# Fitting a helical minibinder to an SCP2 domain

The surface covered by this binder is a stretch of largely nonpolar side chains from helices and strands, bordered by lysines, arginines and an aspartate. It belongs to the target, a bacterial SCP2 domain-containing protein. The 89-residue minibinder lays its second helix along this surface, with a few contacts from its first.

Target sequence: MPSSHNSKVTIEQIIKKLPSRFQPDQAGETSAIFQFKITDKFPFYFDISNQECRIHQSEHEDPNITLTMREHTFIALMSGDIDGMSAFMKGDLKAQGNVILATSLSKLFKRKAADRKKLST

Starting binder: NEIEREGEALRRRITRHANRLDAIIDALEERLDIVRRKLAAGAPGRRELIRERRILRAKLFVLYLDLALAEYALEVTKIREQIKKEQHN

The predicted pose of the binder on its target:
């Protein structure tokens, strides 16, 4: 029998697709650099400005928010296996930055209002 | 099928977590507004109010980041399912 292939979603695939889910109508005048330091893989950051979101696979000189973690933690978070509070409490996720910009980040990828207001009579 | 049922269960769990975060954030923002107004008005206990403001800001920072990560995870689950469907033929 031929062997089966398990398709694994890689960090590169996740990063490449996330900008397409960015909601520019939620961005307003937001301008921010969100740095991810994946210590056993590679760093990347979101550059959000002018209602656009771009991903760069490098370390920015002066990010506004920095999240630091190992690759397995990033995949677990993105898979929903662990939430950010749990990862933070365990020391698997470290975060530095501006709370005002963290508020903005949470809005930029939030589900559409129609999806949140799904209560019918 | 089982892949779709598991994905829906996962998205429901992440959504419940995000909704809990929204509620906690709302409560802490209300308290932060009260603390800010008391400081602006010169209320007694200034040192304690400043300490509470710092604590509230630190909690809110983590909560907003967790909320952003939950929303990212919801989008990632959709991306992963799309990739699996395209590979399945």
């Amino acid at each position: 029998m031929p062997s089966s292939h398990n398709s694994k979603v890689t960090i590169e695939q996740i990063i490449k697709k996330l900008p397409s889910r960015f909601q520019p109508d939620q961005a307003g005048e937001t301008s921010a650099i969100f740095q991810f330091k994946i210590t056993d893989k590679f760093p990347f950051y979101f550059d959000i400005s002018n209602q656009e979101c771009r991903i760069h696979q490098s370390e920015h000189e002066d990010p506004n928010i920095t999240l630091t973690m190992r690759e397995h933690t990033f995949i677990a978070l993105m898979s929903g296996d662990i939430d950010g509070m749990s990862a933070f409490m365990k020391g698997d996720l470290k975060a530095q930055g501006n709370v005002i910009l963290a508020t903005s980040l949470s809005k930029l990828f939030k589900r559409k209002a129609a999806d949140r207001k799904k209560l019918s009579t | 099928n089982e892949i779709e049922r598991e994905g829906e269960a996962l998205r429901r769990r992440i959504t419940r977590h995000a909704n809990r975060l929204d509620a906690i954030i709302d409560a802490l923002e209300e308290r932060l507004d009260i603390v800010r107004r008391k400081l602006a008005a010169g209320a007694p206990g200034r040192r304690e109010l400043i300490r509470e403001r710092r604590i509230l800001r630190a909690k809110l920072f983590v909560l907003y980041l967790d909320l952003a990560l939950a929303e990212y995870a919801l989008e990632v689950t959709k991306i992963r399912e799309q990739i699996k469907k395209e590979q399945h033929n």

All structures and changes in binding described here come from computation, not measurement. Each round edits the template, meaning the best design so far.

## Round 1: F61V/I79D

In the binder's second helix, Phe61 rests against target residues Ala95 through Val99 and Ala102, while Ile79 touches target Lys17. Does F61V/I79D compromise binding?

Prediction: Yes, severely, and the starting design remains the template.

The variant cannot be placed reliably, so its contacts are unknown. Shrinking an aromatic ring and replacing a nonpolar side chain with a charge could each cost packing.

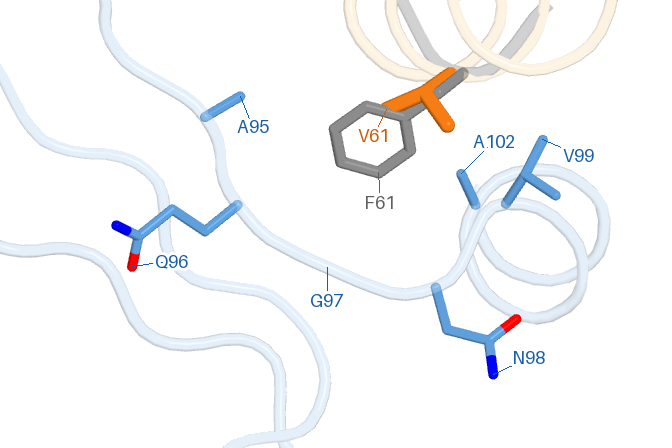
F61V overlaid on the template's pose near target Ala95, Val99 and Ala102, with the old side chain gray, the new one orange and target residues blue. These views use one predicted model apiece and draw its polar contacts as dashes; the text goes by what most predictions agree on, which may be fewer bonds.

## Round 2: H17Y/I79D

His17, in the binder's first helix, touches target Asp83, and Ile79 meets target Lys17. Is H17Y/I79D expected to increase affinity?

Prediction: No, a large decrease is expected. Neither edit is kept.

Again no dependable pose emerges. Suspicion falls on the shared I79D, although it is not tested alone.

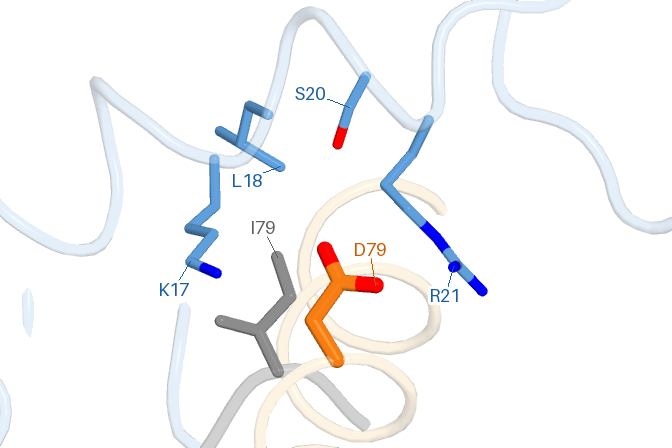
I79D overlaid on the template's pose beside target Lys17, Leu18 and Arg21.

## Round 3: A68F/E75I

On the second helix, Ala68 touches target Ser106 and Glu75 forms a salt bridge with target Arg21. True or false: A68F/E75I binds less tightly than the template?

Prediction: False; it binds more tightly and becomes the template.

Phe68 reaches target Leu18, Phe34, Phe36 and Phe109, while Ile75 stays against target Arg21 without the salt bridge. Added nonpolar burial probably outweighs the lost charge pair, but neither edit can claim the gain alone.

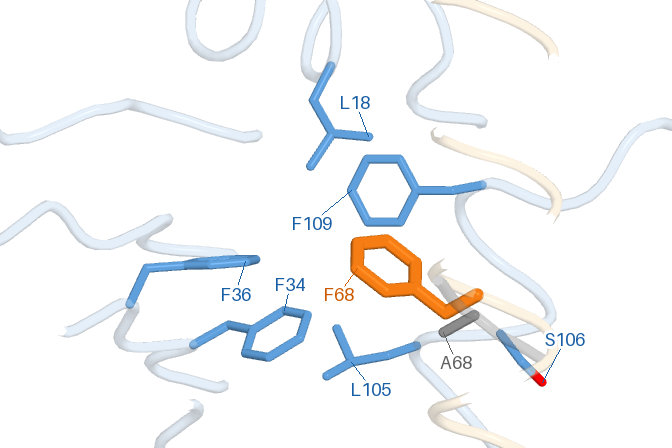
A68F among target Leu18, Phe34, Phe36 and Phe109.

## Round 4: Y72F

Binder Tyr72 lies against target Ile14, Leu18 and Met78, hydrogen bonding to the Ile14 backbone. Can you tell whether removing its hydroxyl compromises binding?

Prediction: It doesn't; it strengthens it, and Y72F is carried forward.

The pose shifts, and Phe72 sits among target Leu18, Phe46, Phe74 and Met78. Such oily surroundings plausibly suit a plain ring, since one hydrogen bond may not repay the cost of taking a hydroxyl out of water.

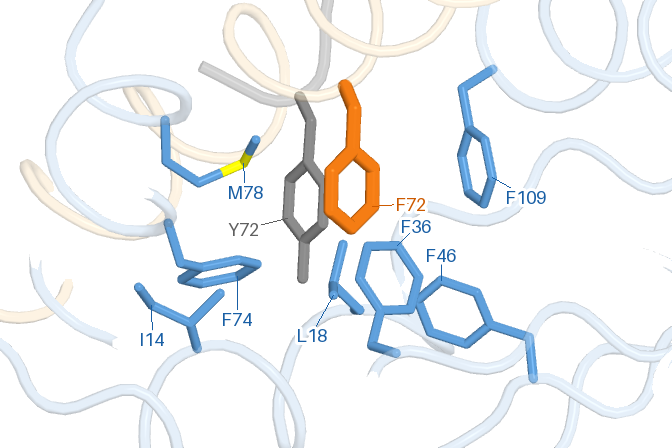
Y72F with target Ile14, Leu18, Phe46, Phe74 and Met78.

## Round 5: F68W

Binder Phe68 now touches target Phe36 and Phe109. Is tryptophan here expected to raise affinity?

Prediction: No, a decrease is expected, so Phe68 stays.

Trp68 adds target Phe22 and Phe34 to those neighbors, but binder Phe61 loses target Ala95. The bulkier ring may gain its contacts by unsettling the fit elsewhere.

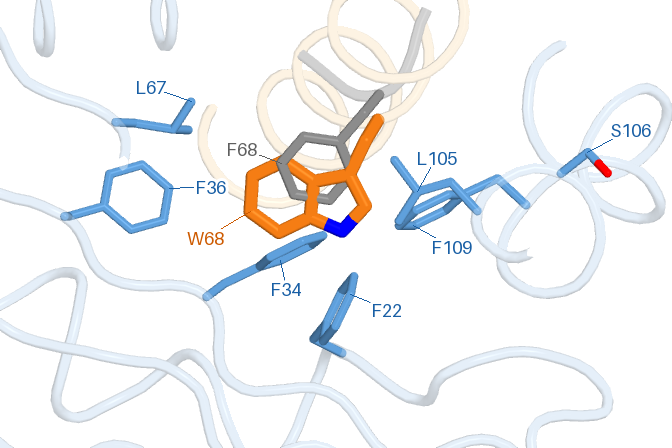
F68W beside target Phe22, Phe34, Phe36 and Phe109.

## Round 6: N19A/R80L

Asn19 on the first helix hydrogen bonds to target Arg116, and Arg80 on the second leans on target Val9 and Ile14. True or false: N19A/R80L binds less tightly than the template?

Prediction: False; binding is roughly equal, and the template stands.

Ala19 has no lasting contact, while Leu80 keeps both target neighbors and adds Ser79. Leucine may stand in for arginine's hydrocarbon stem, or the edits may offset each other.

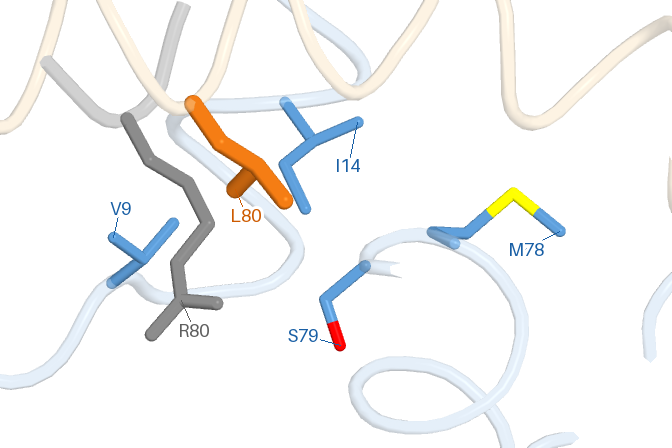
R80L near target Val9, Ile14 and Ser79.

## Round 7: I79T

Binder Ile79 nestles against target Lys17, Leu18 and Arg21. Does threonine here compromise binding?

Prediction: Yes, binding is compromised, and Ile79 is retained.

Thr79 still touches target Lys17 and hydrogen bonds to Arg21, but loses Leu18. Despite its charged neighbors, this position seems to need nonpolar bulk, which also fits both I79D variants.

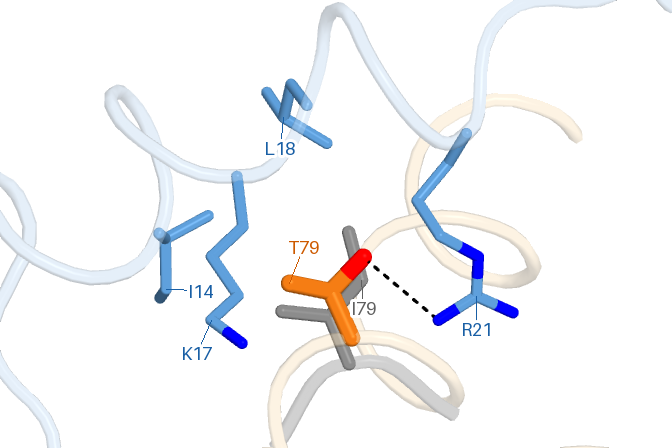
I79T with target Lys17, Leu18 and Arg21.

## Round 8: L65Y

Leu65, on the second helix, contacts target Leu67 and Leu93. Should L65Y be expected to increase affinity?

Prediction: No, affinity should fall, and the edit is dropped.

Tyr65 touches target Ile65, Leu67, Ala95 and Ala102 and hydrogen bonds to the Gln96 backbone. Fitting a larger, polar-tipped ring against these strands may cost more than the contacts return.

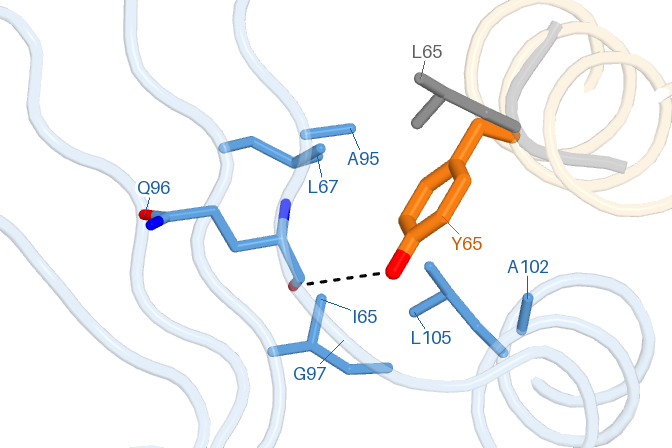
L65Y near target Ile65, Leu67, Ala95 and Gln96.

## Round 9: I83L

Late in the second helix, Ile83 meets target Val9, Gln13 and Lys17. True or false: I83L binds less tightly than the template?

Prediction: True, it binds less tightly. Ile83 stays.

Leu83 has the same neighbors, but binder Lys84 loses target Ser7 and Val9, and binder Glu86 loses its salt bridge to target Lys17. Moving the side chain's branch may change how this end of the helix sits.

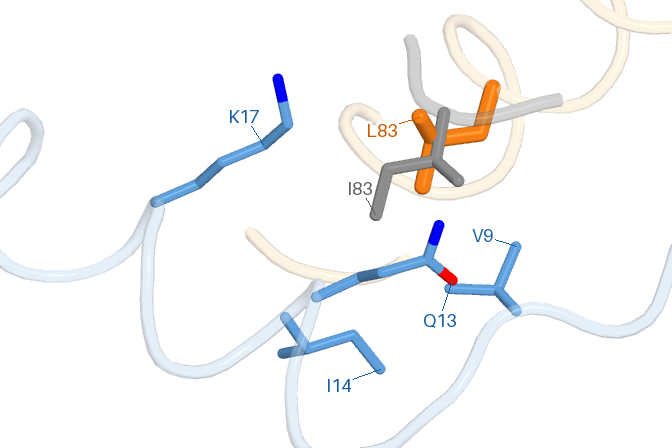
I83L beside target Val9, Gln13 and Lys17.

## Round 10: G7F

Gly7, in the binder's first helix, makes no consistent target contact. Does G7F compromise binding?

Prediction: It doesn't; binding strengthens, and Phe7 joins the template.

Phe7 makes no lasting contact either. Elsewhere, binder Glu71 gains a salt bridge to target Arg111 and binder Glu86 loses one to target Lys17. These contacts do not explain the gain, though replacing flexible glycine may steady the helix.

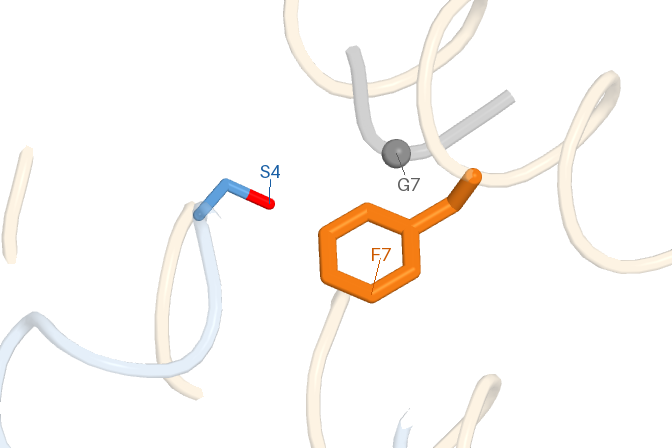
G7F shown with target Ser4.

## Round 11: K78P

Lys78, in the second helix, lies against target Arg21. Is K78P expected to increase affinity?

Prediction: Yes, an increase is expected, and the edit is kept.

Pro78 touches target Ala113, and binder Ile75 gains target Ser106. Proline usually disrupts helices, so this is no general recipe. A local bend, or removing positive charge near target arginines, might help here.

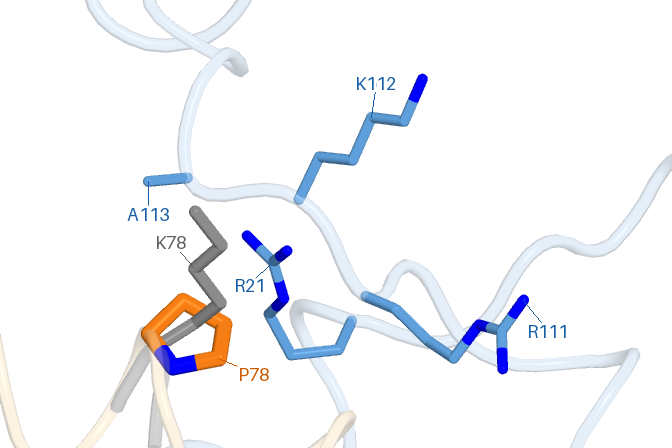
K78P near target Arg21, Arg111 and Ala113.

## Round 12: E81K

Glu81, on the second helix, has no regular partner on the target. True or false: reversing its charge loosens binding?

Prediction: False; binding is about equal, and Glu81 remains.

Lys81 only grazes target Ala113, and binder Gln87 gains a hydrogen bond to the backbone of target Lys8. Position 81 is probably too peripheral for its charge to matter.

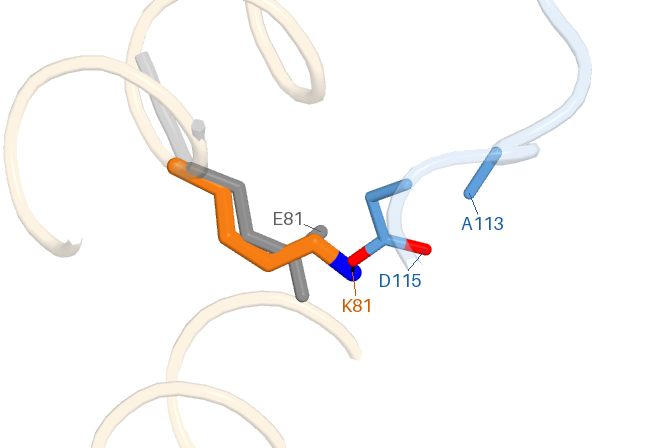
E81K with target Ala113 and Asp115.

## Round 13: E71D/I75K

Binder Glu71 forms a salt bridge with target Arg111, while Ile75 touches target Ser106, Phe109 and Arg111. Can you tell whether E71D/I75K compromises binding?

Prediction: It does, so the template is unchanged.

Asp71 preserves the salt bridge, but Lys75 keeps only target Phe109. Lysine may pack poorly here or be repelled by nearby arginines, though this round cannot separate the edits.

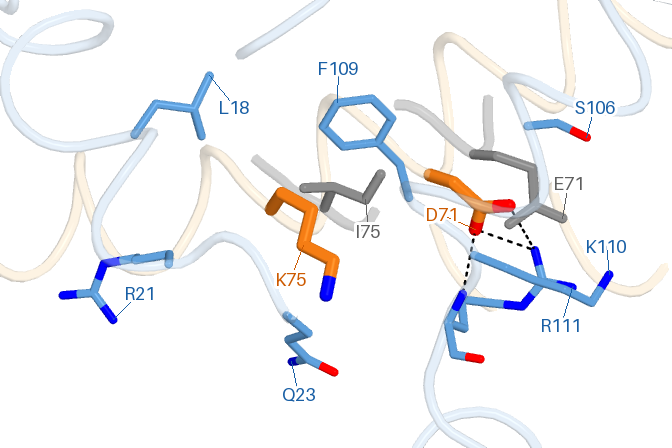
E71D/I75K among target Arg21, Ser106, Phe109 and Arg111.

## Round 14: F68R/E81L

In the current template, Phe68 contacts target Phe34, Leu67, Ala102 and Thr103, while Glu81 has no stable contact. Is F68R/E81L expected to raise affinity?

Prediction: No, little change is expected, and neither edit is adopted.

Arg68 hydrogen bonds to the backbone of target Val99 and Leu101, and Leu81 finds no partner. These polar bonds may compensate for lost ring packing, suggesting that position 68 has more than one way to engage.

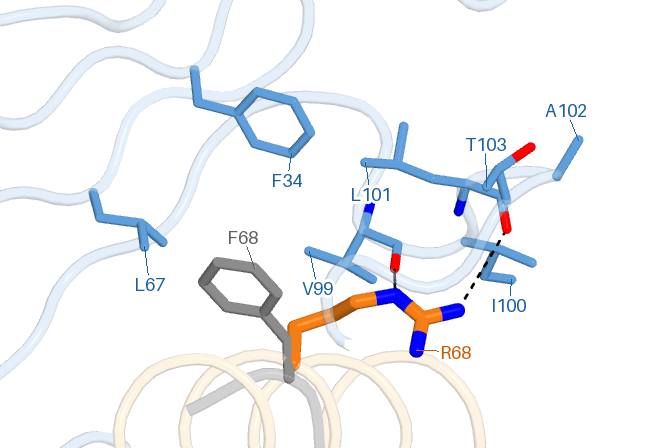
F68R beside target Phe34, Val99, Leu101 and Ala102.

## Round 15: I83M

Binder Ile83 still sits against target Val9, Gln13 and Lys17. True or false: I83M binds less tightly than the template?

Prediction: True, far less tightly, and the edit is discarded.

Met83 keeps target Gln13 and Lys17 but loses Val9, which hardly explains so large a drop. Together with I83L, it suggests that isoleucine's shape matters beyond its nonpolar character.

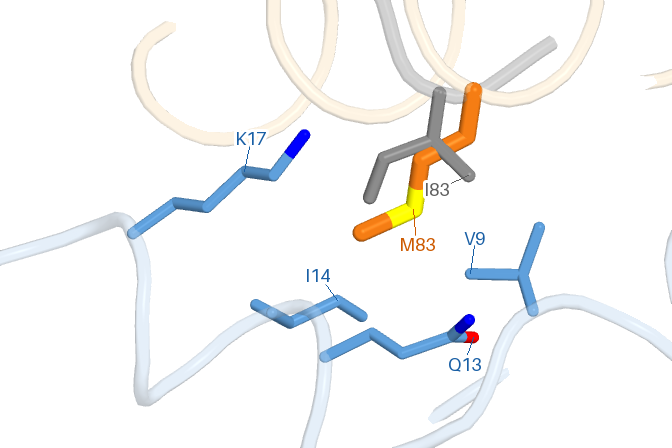
I83M with target Val9, Gln13 and Lys17.

## Round 16: F61L

Binder Phe61 now rests on target Phe88, Ala95 and Val99. Does leucine in its place compromise binding?

Prediction: Yes, binding weakens, so Phe61 stays.

Leu61 leaves those neighbors and touches target Ile100 instead. A broad ring probably spans this patch in a way the smaller side chain cannot.

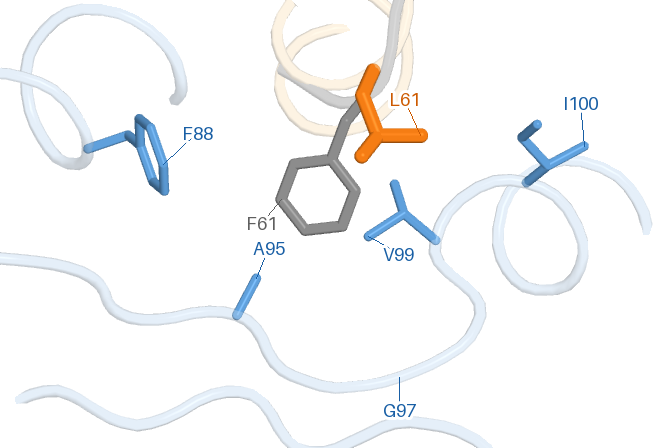
F61L near target Phe88, Ala95, Val99 and Ile100.

## Round 17: E71D

Binder Glu71 pairs with target Arg111. Is shortening it to aspartate, with no other edit, expected to increase affinity?

Prediction: No, essentially no change is expected. The template keeps Glu71.

Asp71 forms salt bridges with target Arg111 and Arg116 and a hydrogen bond with Ser106. Either acid appears to serve, which points to I75K as the likely liability in round 13.

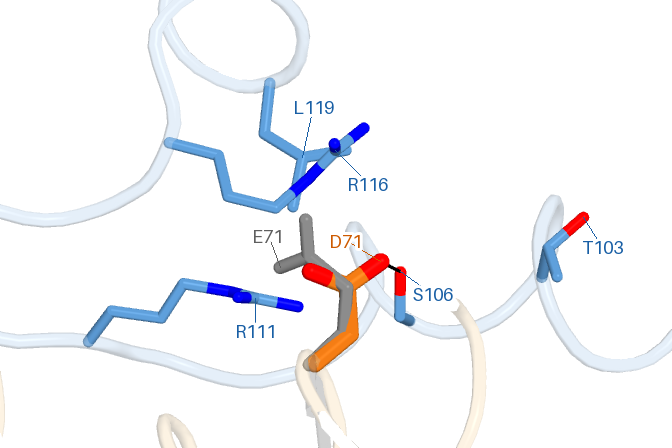
E71D beside target Ser106, Arg111 and Arg116.

## Round 18: E81A

Binder Glu81 remains without a steady target partner. True or false: trimming it to alanine loosens binding?

Prediction: False; binding is much the same, and the template stands.

Ala81 also stays clear of the target. As with lysine and leucine here, the side chain seems to contribute little.

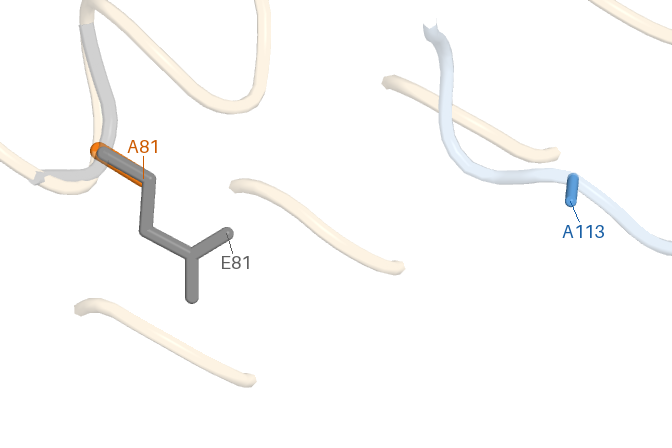
E81A shown with target Ala113.

## Round 19: A73G

Ala73, in the second helix, touches target Met78. Does removing its methyl group compromise binding?

Prediction: Yes, greatly, and Ala73 is retained.

Gly73 holds no lasting contact, and binder Leu10 loses target Ser79. Glycine probably both removes a snug contact and loosens the helix that carries the interface.

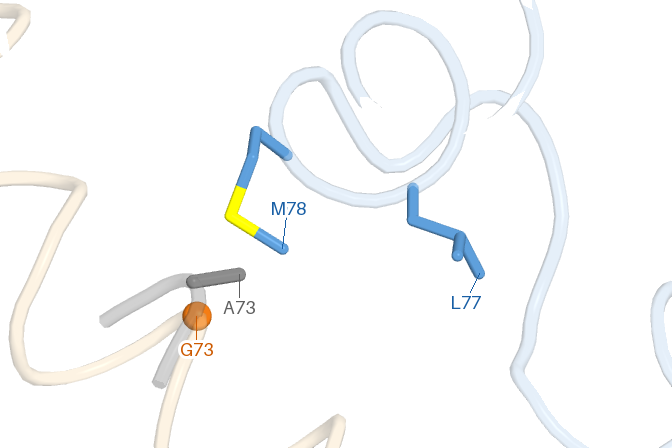
A73G next to target Leu77 and Met78.

## The resulting design

The best design is the template from round 11, G7F/A68F/Y72F/E75I/K78P. It is predicted to bind far better than the start, with a confidently modelled interface.

Final binder: NEIEREFEALRRRITRHANRLDAIIDALEERLDIVRRKLAAGAPGRRELIRERRILRAKLFVLYLDLFLAEFALIVTPIREQIKKEQHN

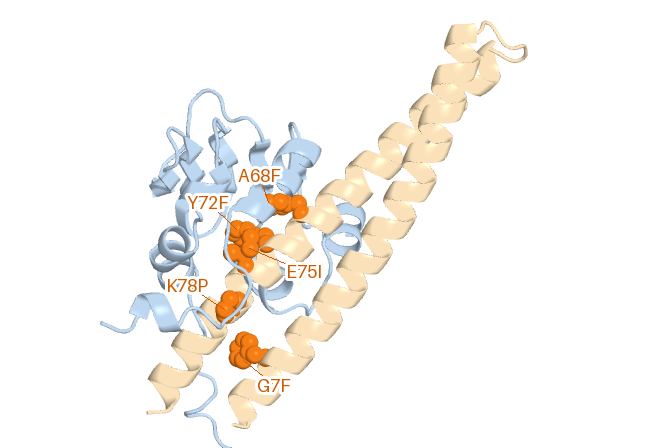
The whole final complex, with the target pale blue, the binder pale orange and side chains that differ from the start as orange spheres.

## What this target wants from a binder

The predictions favor a long helix with a closely fitted nonpolar face. On the binder, that means phenylalanine at 61 against target Phe88 and Val99, leucine at 65, phenylalanine at 72 in the target's aromatic cluster, alanine at 73 against target Met78, and isoleucines at 79 and 83 beside target Lys17. Binder Phe68 and Ile75 are favored as a pair, although arginine at 68 is tolerated alongside E81L.

At the margins, either acid at binder position 71 can pair with target Arg111, and position 81 is permissive. Binder Phe7 and Pro78 improve predicted binding for reasons the contacts leave unclear.

The predictions argue against glycine at 73, a smaller side chain at 61, tyrosine at 65 or 72, tryptophan at 68, polar residues at 79, leucine or methionine at 83, and probably lysine at 75. They favor matching each side chain's shape to its site over simply adding contacts.